Biochemist: The target is a CinA C-terminal domain-containing protein from Microbacteriaceae: MVESALEGRVDRLVERIAERAGASGATIAVAESLTGGQLGAALAAAPESGTWFRGGIIAYHPEVKFSLLGAPRGPVVTEPTAIAMAESTARLLLADIAVSVTGVGGPEPDEGKPAGTVVLAVTGGGSPTEVEHLSCSGDPVEVMQQTVEAALEAVLARLSPGE

The starting design is a 67-residue minibinder: GRLTDKKELAAMTADEFADRFGLEVYEDADGKLYYRDKKSKKRTAIFIFANPDGTADVNVFTEDELN

Predicted structure:
């Protein structure tokens, strides 16, 4: 019951993404850090995901962000890192749209930023790369959940189905 | 498949990456590029888990292996 309610919100977002991606032919990839694969798993479970979901890159350690995804060396909970992660992933995986998330899952602060600090970038879909800053609340699981939901909302916004 | 160096992955062209994993780059009528399985011609999704030790796990799923 409780699990179904939480999955229900993510499932509805992903179903809407699937509908819009299927209608437009747009393809989607994700770049994850603090979410550890949960964002990609939600999209992979969607109806007909094999037709529009191109996969994802899990870049948990900062060195991976630098060496694979082209992030500037230094702090990684930043706009340039989120942008590099999203744009590199779209290019590497041949996706029209990519979303990235980098942040402080907690419970401890990092980079001088409190737990729940997340930077999100979304690229593609006919618009310039955009960045969003989140201040998530709660424990690391709750921060991860809020981050997944925000990333799905950002992807959905890049898909314009005419409501 | 598995790669032993993240720099190798970042330096590959799309065609080199595709060849490494039994894929090909396919261009559709609109000029969009996709990775698809060489044998089945099915589109694919690719999941990369890159480790700080220089290795990366690359897992390829055809479209019907997802959902």
């Amino acid at each position: 019951m409780v699990e179904s309610a939480l999955e229900g919100r993510v499932d509805r977002l992903v179903e809407r993404i699937a509908e819009r991606a299927g209608a437009s032919g747009a393809t989607i990839a994700v770049a994850e850090s603090l979410t550890g694969g949960q964002l990609g798993a939600a999209l992979a479970a969607a109806p007909e995901s094999g037709t529009w979901f191109r996969g994802g890159i899990i870049a948990y350690h900062p060195e991976v962000k630098f060496s694979l995804l082209g992030a500037p060396r230094g702090p990684v909970v930043t706009e340039p890192t989120a942008i590099a992660m999203a744009e590199s992933t779209a290019r590497l995986l041949l996706a029209d749209i990519a979303v990235s998330v980098t942040g402080v899952g907690g419970p401890e602060p990092d980079e001088g930023k409190p737990a729940g600090t997340v930077v999100l970038a979304v690229t593609g879909g006919g618009s310039p790369t955009e960045v969003e800053h989140l201040s998530c609340s709660g424990d690391p699981v709750e921060v991860m959940q809020q981050t997944v939901e925000a990333a799905l909302e950002a992807v959905l916004a890049r898909l314009s189905p005419g409501e | 498949g598995r790669l032993t160096d993240k720099k190798e992955l970042a330096a590959m062209t799309a065609d080199e990456f595709a060849d490494r994993f039994g894929l090909e780059v396919y261009e559709d009528a609109d000029g969009k590029l996709y990775y698809r399985d060489k044998k089945s011609k099915k589109r694919t999704a690719i999941f990369i888990f890159a480790n700080p030790d220089g290795t990366a796990d690359v897992n390829v799923f055809t479209e019907d292996e997802l959902n």

All structures and effects on binding discussed here come from computation, not measurement.

What happens with Asp30Asn in the binder?

Structural biologist: Asp30 sits in a loop with no stable hold on the target. Predicted affinity is essentially unchanged, so the starting sequence remains the working design. Asn30 finds no lasting partner either, which suggests the charge matters little.

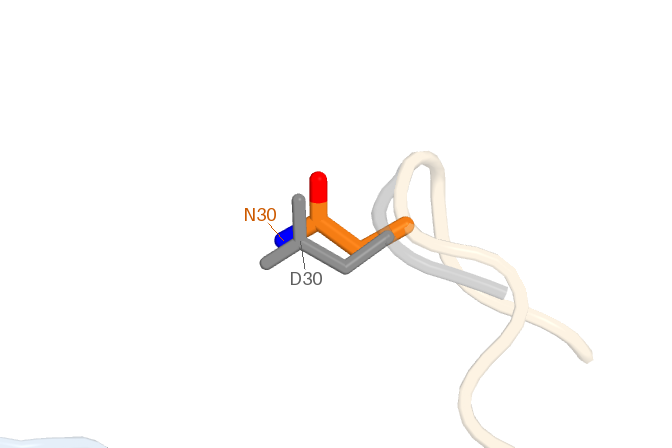
Asp30Asn, with the old side chain gray and the new one orange; target residues, blue in close-ups, are too distant to appear here. Each close-up shows one of several predicted models, with close polar atoms joined by dashes; only those that persist from model to model count as bonds in the text.

Biochemist: What about Lys6Thr/Ile48Trp?

Structural biologist: Lys6, in helix 1, rests against target Val64. Ile48, in strand 4, touches target Ile57 and makes backbone hydrogen bonds with Gly56 and Ile58. This mutant is predicted to bind worse. Thr6 only grazes target Ser67 and Leu68, while Trp48 adds target Leu68, Leu92 and Leu93. However, binder Leu33 leaves target Leu94, and binder Tyr35 loses its hydrogen bond to target Leu92. The bulky indole may displace its neighbors, though either replacement could contribute.

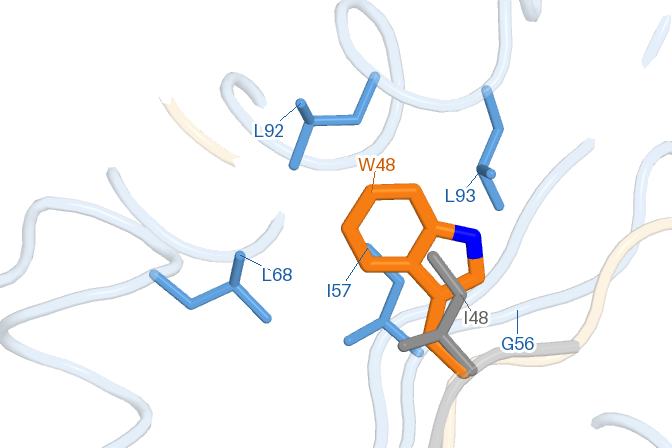
Ile48Trp with target Gly56, Ile57, Leu68, Leu92 and Leu93.

Biochemist: How does Lys32Ile/Leu66Gln fare?

Structural biologist: Lys32, in strand 3, forms a salt bridge with target Asp96 and hydrogen-bonds to the Gly25 backbone. Leu66, in the tail, lies against target Gly50. Predicted affinity decreases sharply. Ile32 merely brushes target Gly25 and Thr27, Gln66 still meets Gly50, and several other contacts rearrange. Losing the salt bridge is a plausible cause, but the two effects aren't separated.

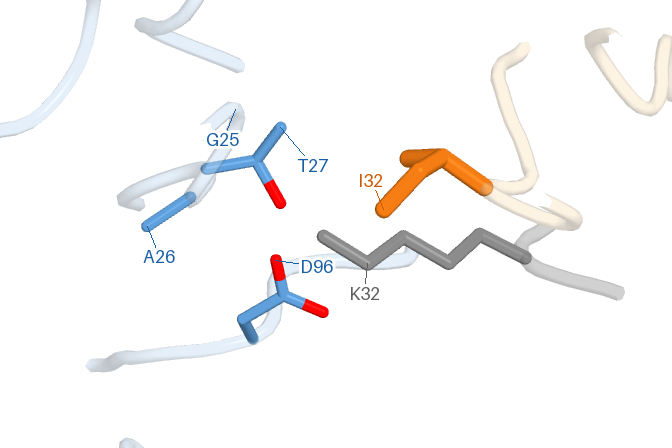
Lys32Ile with target Gly25, Ala26, Thr27 and Asp96.

Biochemist: And Phe47Leu?

Structural biologist: Phe47, in strand 4, lies over target Phe53 and Gly55. The mutant is expected to be a weaker binder. Leu47 touches target Gly56 instead. A broad, flat ring probably covers this patch of phenylalanine and glycine better than a branched side chain can.

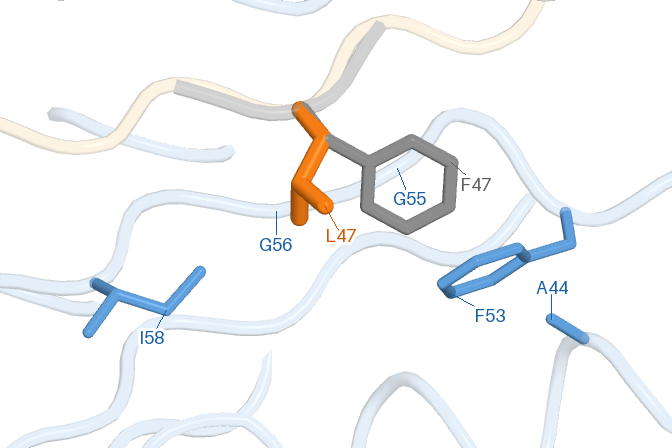
Phe47Leu with target Ala44, Phe53, Gly55, Gly56 and Ile58.

Biochemist: What does Tyr35Ile/Ile48Thr do?

Structural biologist: Tyr35, in strand 3, hydrogen-bonds to the target's Leu92 backbone and leans on Leu93 and Leu94, while Ile48 meets target Ile57. The mutant is predicted to bind far worse. It cannot be placed reliably on the target, so its contacts are unknown. Both replacements may strip away hydrophobic packing.

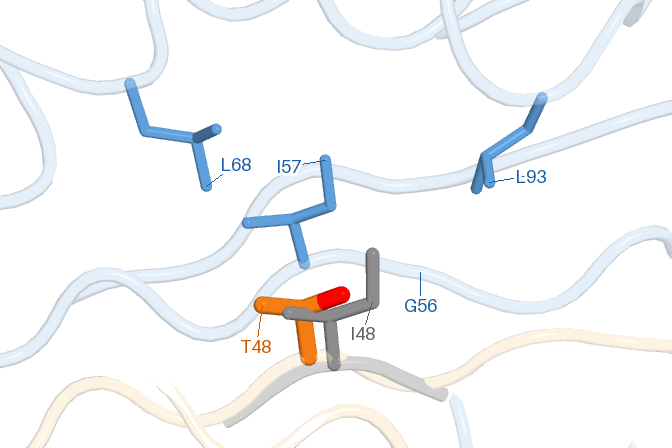
Ile48Thr with target Gly56, Ile57, Leu68 and Leu93.

Biochemist: What comes of Arg43Tyr?

Structural biologist: Arg43, in a loop, sits near another positive charge, target Arg54. Predicted affinity decreases steeply. Tyr43 makes no persistent contact, and binder Asn67 loses its hydrogen bonds to the target backbone at Ala45 and Ala46. Removing a repulsion might seem helpful, but the loosened tail may outweigh it. Why the tail responds is unclear.

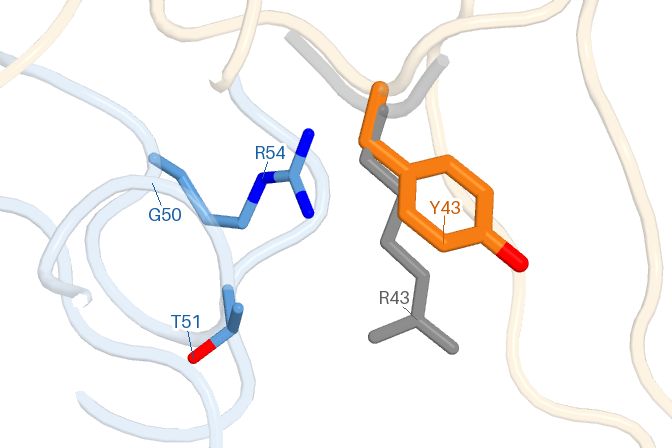
Arg43Tyr with target Gly50, Thr51 and Arg54.

Biochemist: And Thr44Val?

Structural biologist: Thr44, in strand 4, hydrogen-bonds through its backbone to target Arg54. This one is predicted to bind worse. Val44 keeps that bond and has a similar shape without the hydroxyl, so the contacts don't explain the result.

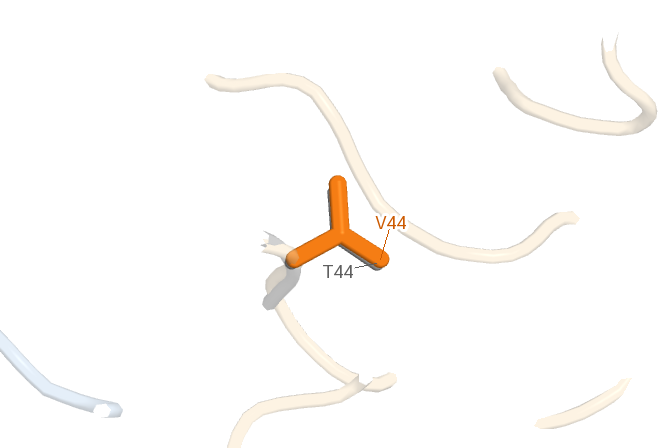
Thr44Val, with no target residue near enough to draw.

Biochemist: How about Tyr35Ser/Leu66Ala?

Structural biologist: Tyr35 engages target Leu92 through Leu94, and Leu66 covers target Gly50. The mutant is expected to be a much weaker binder, and no trustworthy bound arrangement emerges. Both side chains shrink, and serine is probably too short to do tyrosine's work, though I can't apportion the loss.

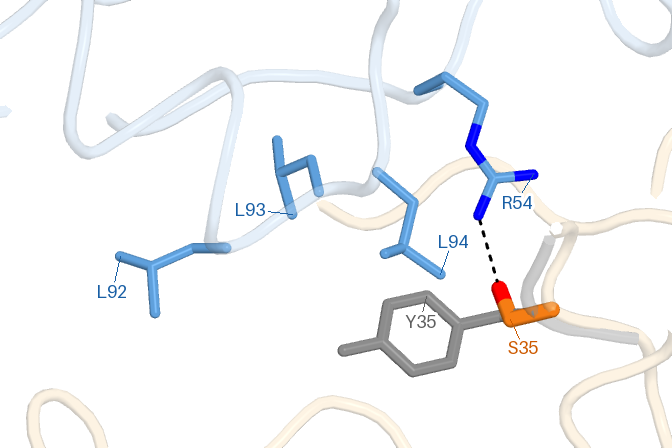
Tyr35Ser with target Arg54, Leu92, Leu93 and Leu94.

Biochemist: What is the effect of Ile46Asp?

Structural biologist: Ile46, in strand 4, pairs with the target backbone at Arg54 and Gly56, and its side chain meets target Leu93. Predicted affinity decreases greatly. Asp46 retains the backbone bonds but loses Leu93. Putting a carboxylate beside a leucine likely costs hydration as well as packing.

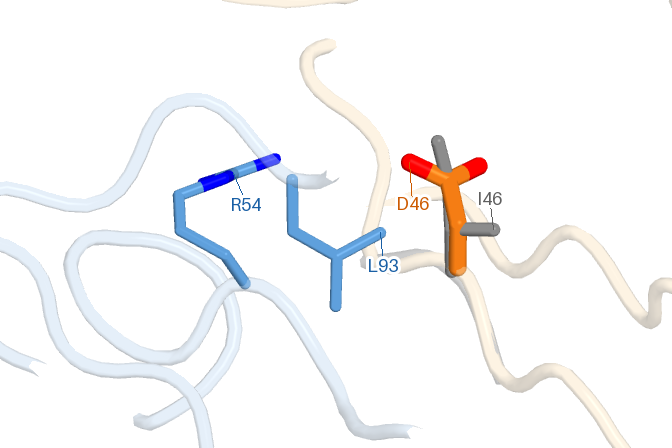
Ile46Asp with target Arg54 and Leu93.

Biochemist: And Ile48Thr by itself?

Structural biologist: Ile48 pairs with target Gly56 and Ile58 and sits against Ile57. The mutant is predicted to bind far worse, with no dependable placement. This replacement alone could therefore account for the Tyr35Ile/Ile48Thr result. Threonine suits strands, so the likely trouble is its smaller, more polar side chain.

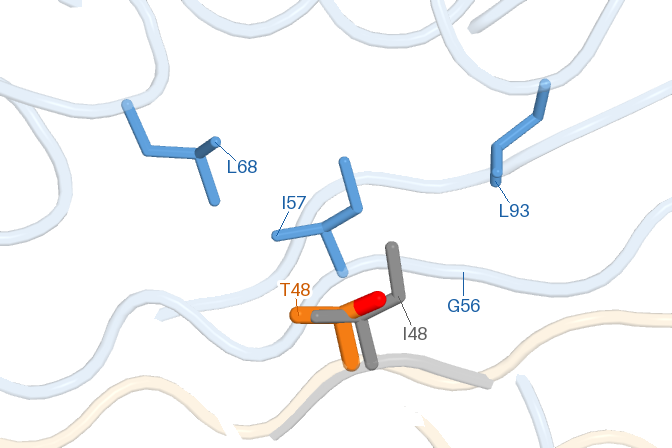
Ile48Thr with target Gly56, Ile57, Leu68 and Leu93.

Biochemist: What about Ala45Ile?

Structural biologist: Ala45, in strand 4, touches target Arg54. Here predicted affinity decreases. Ile45 reaches target Gly50 and Phe53 instead. Binder Tyr34 and Phe47 gain contacts, but binder Leu66 leaves Gly50, and binder Thr44 and Asn67 lose hydrogen bonds to target Arg54 and Ala46, respectively. The larger residue may crowd out the tail.

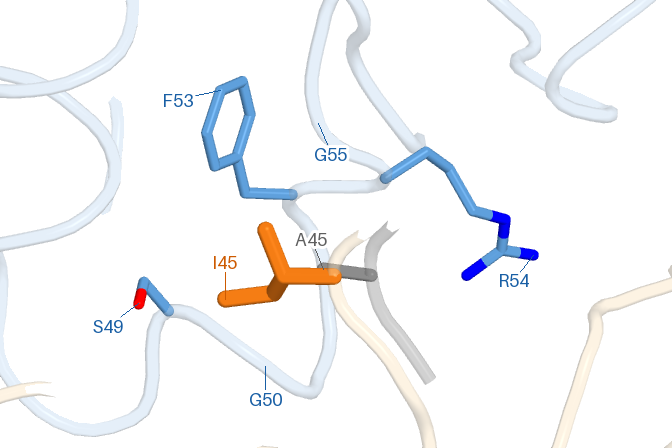
Ala45Ile with target Ser49, Gly50, Phe53, Arg54 and Gly55.

Biochemist: How does Lys6Ile fare?

Structural biologist: Lys6 rests on Val64 in a target helix. The mutant is expected to be a stronger binder and becomes the working design. Ile6 settles against target Ser67, a turn further along. A nonpolar side chain may suit the surface around target Val64 and Leu68 better than a charged one.

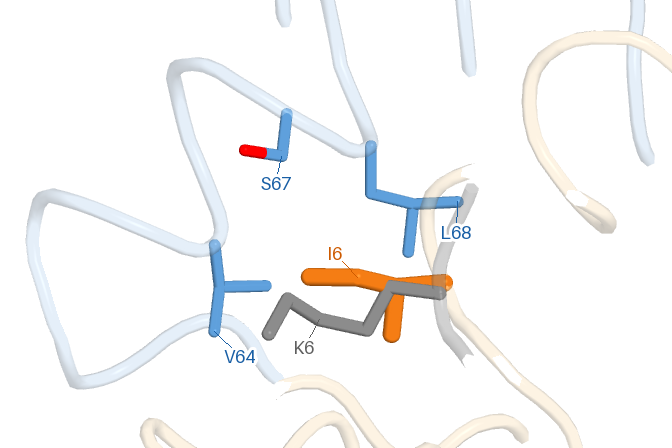
Lys6Ile with target Val64, Ser67 and Leu68.

Biochemist: What does Tyr34Gln/Pro52Ala do on that background?

Structural biologist: Tyr34, in strand 3, contacts target Thr27, and Pro52, in a loop, contacts target His61. Predicted affinity increases, so both replacements join Lys6Ile in the working design. Gln34 hydrogen-bonds to target Arg54, and Ala52 keeps His61. Binder Arg43 now lies against target Thr51 and Arg54, although binder Lys32 gives up its bond to target Gly25. Better engagement of Arg54 could explain the gain, as could a less constrained loop.

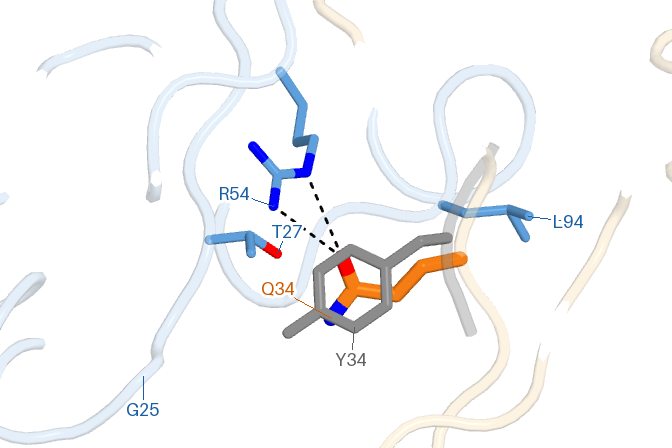
Tyr34Gln with target Gly25, Thr27, Arg54 and Leu94.

Biochemist: And Ile48Trp as a single replacement?

Structural biologist: Ile48 still sits against target Ile57. Compared with the working design, the mutant is predicted to bind worse. Trp48 keeps the backbone pairing and again adds target Leu68, Leu92 and Leu93. Yet binder Leu9 loses Leu68, and binder Tyr35 loses its bond to Leu92. Tryptophan seems to gain its contacts at its neighbors' expense.

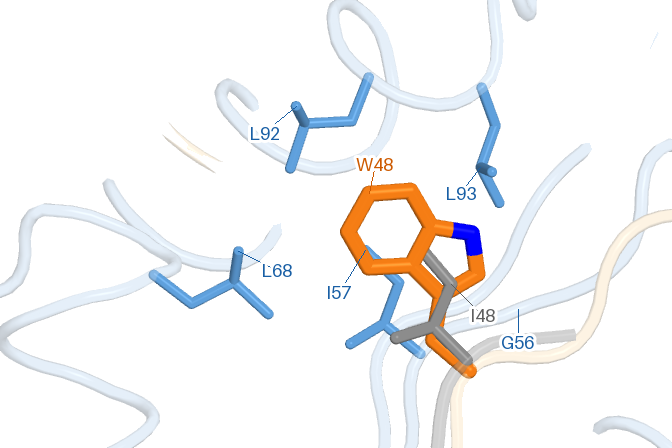
Ile48Trp with target Gly56, Ile57, Leu68, Leu92 and Leu93.

Biochemist: What happens with Ala10Leu/Leu33Ala?

Structural biologist: Ala10, in helix 1, touches target Leu68, while Leu33, in strand 3, now only skims target Leu94. This is expected to be a weaker binder. Both new residues keep those partners, but binder Ile6 shifts from target Ser67 to Leu68, binder Leu9 loses Leu68, and binder Tyr35 loses its hydrogen bond. Leu10 may push the helix aside, or Ala33 may support the fold less well.

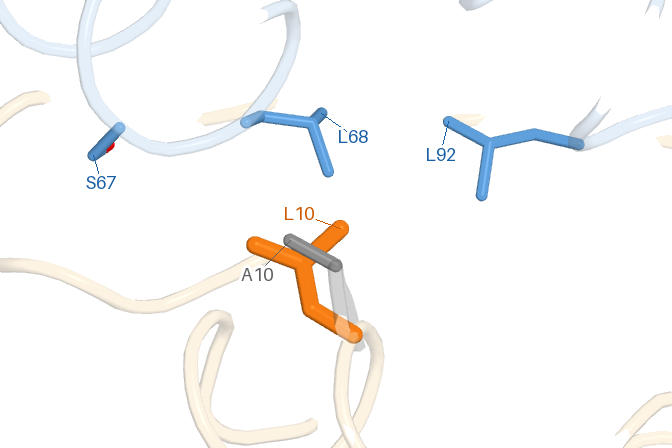
Ala10Leu with target Ser67, Leu68 and Leu92.

Biochemist: How about Ala14Pro/Asp30Asn?

Structural biologist: Ala14, in helix 2, just reaches target Leu94, and Asp30 has no regular partner. Predicted affinity stays about level, so neither replacement is kept. Pro14 meets Leu94 more fully and Asn30 hydrogen-bonds to the target's Ser24 backbone, but binder Tyr35 loses its bond to target Leu92. These changes may cancel.

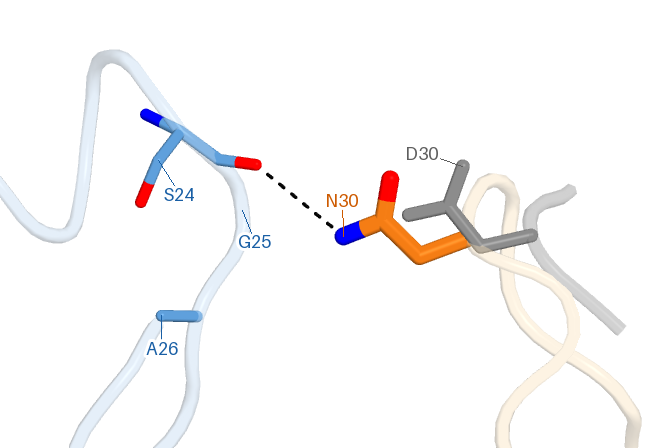
Asp30Asn with target Ser24, Gly25 and Ala26.

Biochemist: And Ile46Val/Phe49Val?

Structural biologist: These strand 4 side chains touch target Leu93 and Ile58, respectively. The mutant is predicted to bind about as well, and the working design stands. The valines preserve both contacts and the backbone pairing, presumably because valine is hydrophobic and comfortable in a strand.

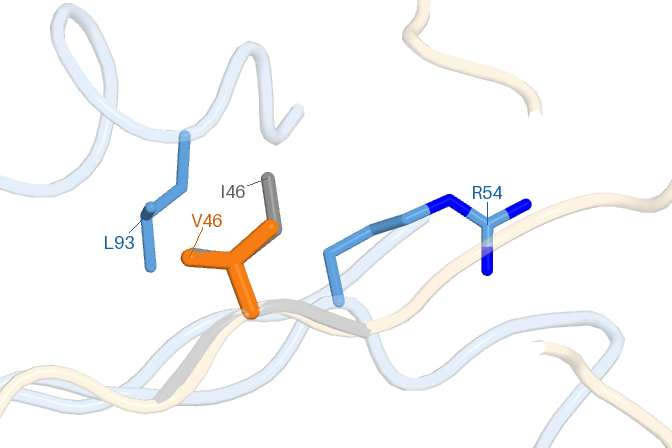
Ile46Val with target Arg54 and Leu93.

Biochemist: What comes of Phe47Trp/Ile48Trp?

Structural biologist: Phe47 covers target Phe53 and Gly55, and Ile48 adjoins target Ile57. Predicted affinity decreases. Trp47 adds target Ala44 and Trp48 reaches the same target leucines as before, while binder Leu9 again loses its contact and Tyr35 its hydrogen bond. That resembles Ile48Trp alone, so the effect of Trp47 remains uncertain.

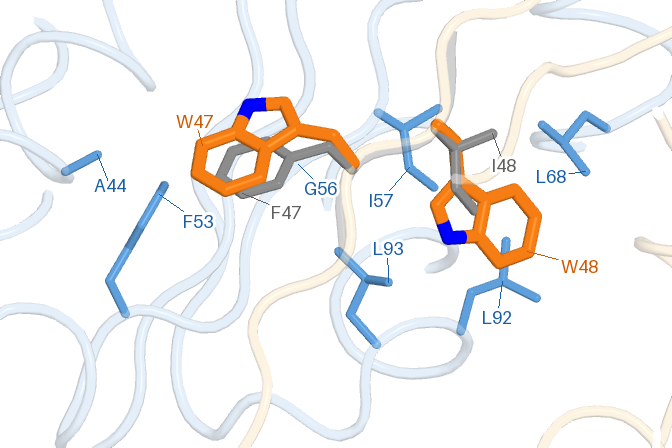
Phe47Trp/Ile48Trp with target Ala44, Phe53, Ile57, Leu68, Leu92 and Leu93.

Biochemist: What about Gln34Trp/Tyr35Val?

Structural biologist: Gln34 hydrogen-bonds to target Arg54, and Tyr35 spans target Leu92 through Leu94. The mutant is expected to be a far weaker binder. Trp34 lies against target Thr27 and Arg54 without that bond, Val35 retains only Leu94, and binder Arg43 moves off Arg54. Lost hydrogen bonds and thinner leucine packing probably both matter, though neither replacement is isolated.

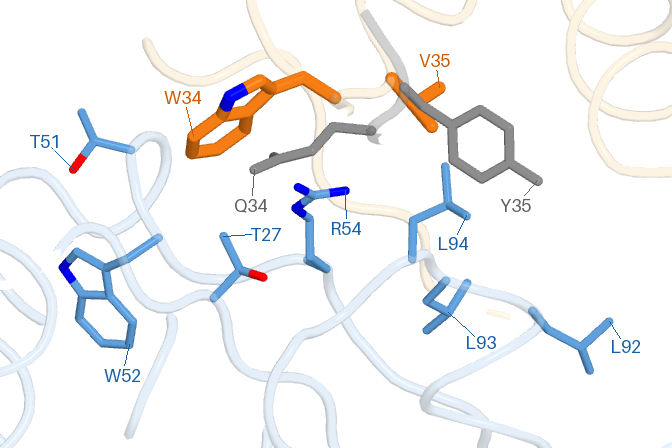
Gln34Trp/Tyr35Val with target Thr27, Arg54, Leu92, Leu93 and Leu94.

Biochemist: Which design comes out best overall?

Structural biologist: The one carrying Lys6Ile/Tyr34Gln/Pro52Ala. It is predicted to bind far better than the start, with a confidently modelled interface. Its sequence is: GRLTDIKELAAMTADEFADRFGLEVYEDADGKLQYRDKKSKKRTAIFIFANADGTADVNVFTEDELN

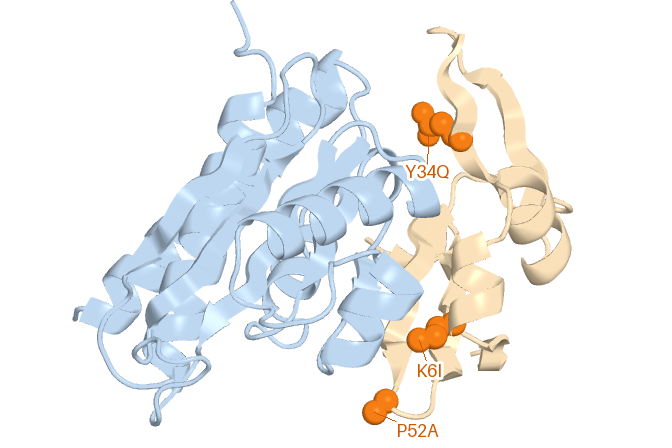
The final complex, with the target pale blue, the binder pale orange and the Lys6Ile/Tyr34Gln/Pro52Ala side chains as orange spheres.

Biochemist: So what does this target want from a binder?

Structural biologist: The predictions favor a strand whose positions 46, 48 and 50 pair with the target backbone at Arg54, Gly56 and Ile58, backed by hydrophobic side chains of fitting size. Position 48 prefers isoleucine to polar threonine or bulky tryptophan. Position 47 prefers phenylalanine to leucine, 45 alanine to isoleucine, and 44 threonine to valine. Valines are tolerated together at 46 and 49, but aspartate at 46 is strongly disfavored.

Around that strand, the favored binder sets nonpolar Ile6, Leu9 and a small Ala10 against target Ser67 and Leu68. It keeps Tyr35 on target Leu92 through Leu94 and Lys32 opposite target Asp96. It offers target Arg54 a hydrogen-bonding Gln34, retains Arg43 despite the like charge, and lays its tail along target Ala45 through Gly50. Above all, the predictions argue against making the strand's hydrophobic contacts polar, and against adding bulk that dislodges the contacts around it.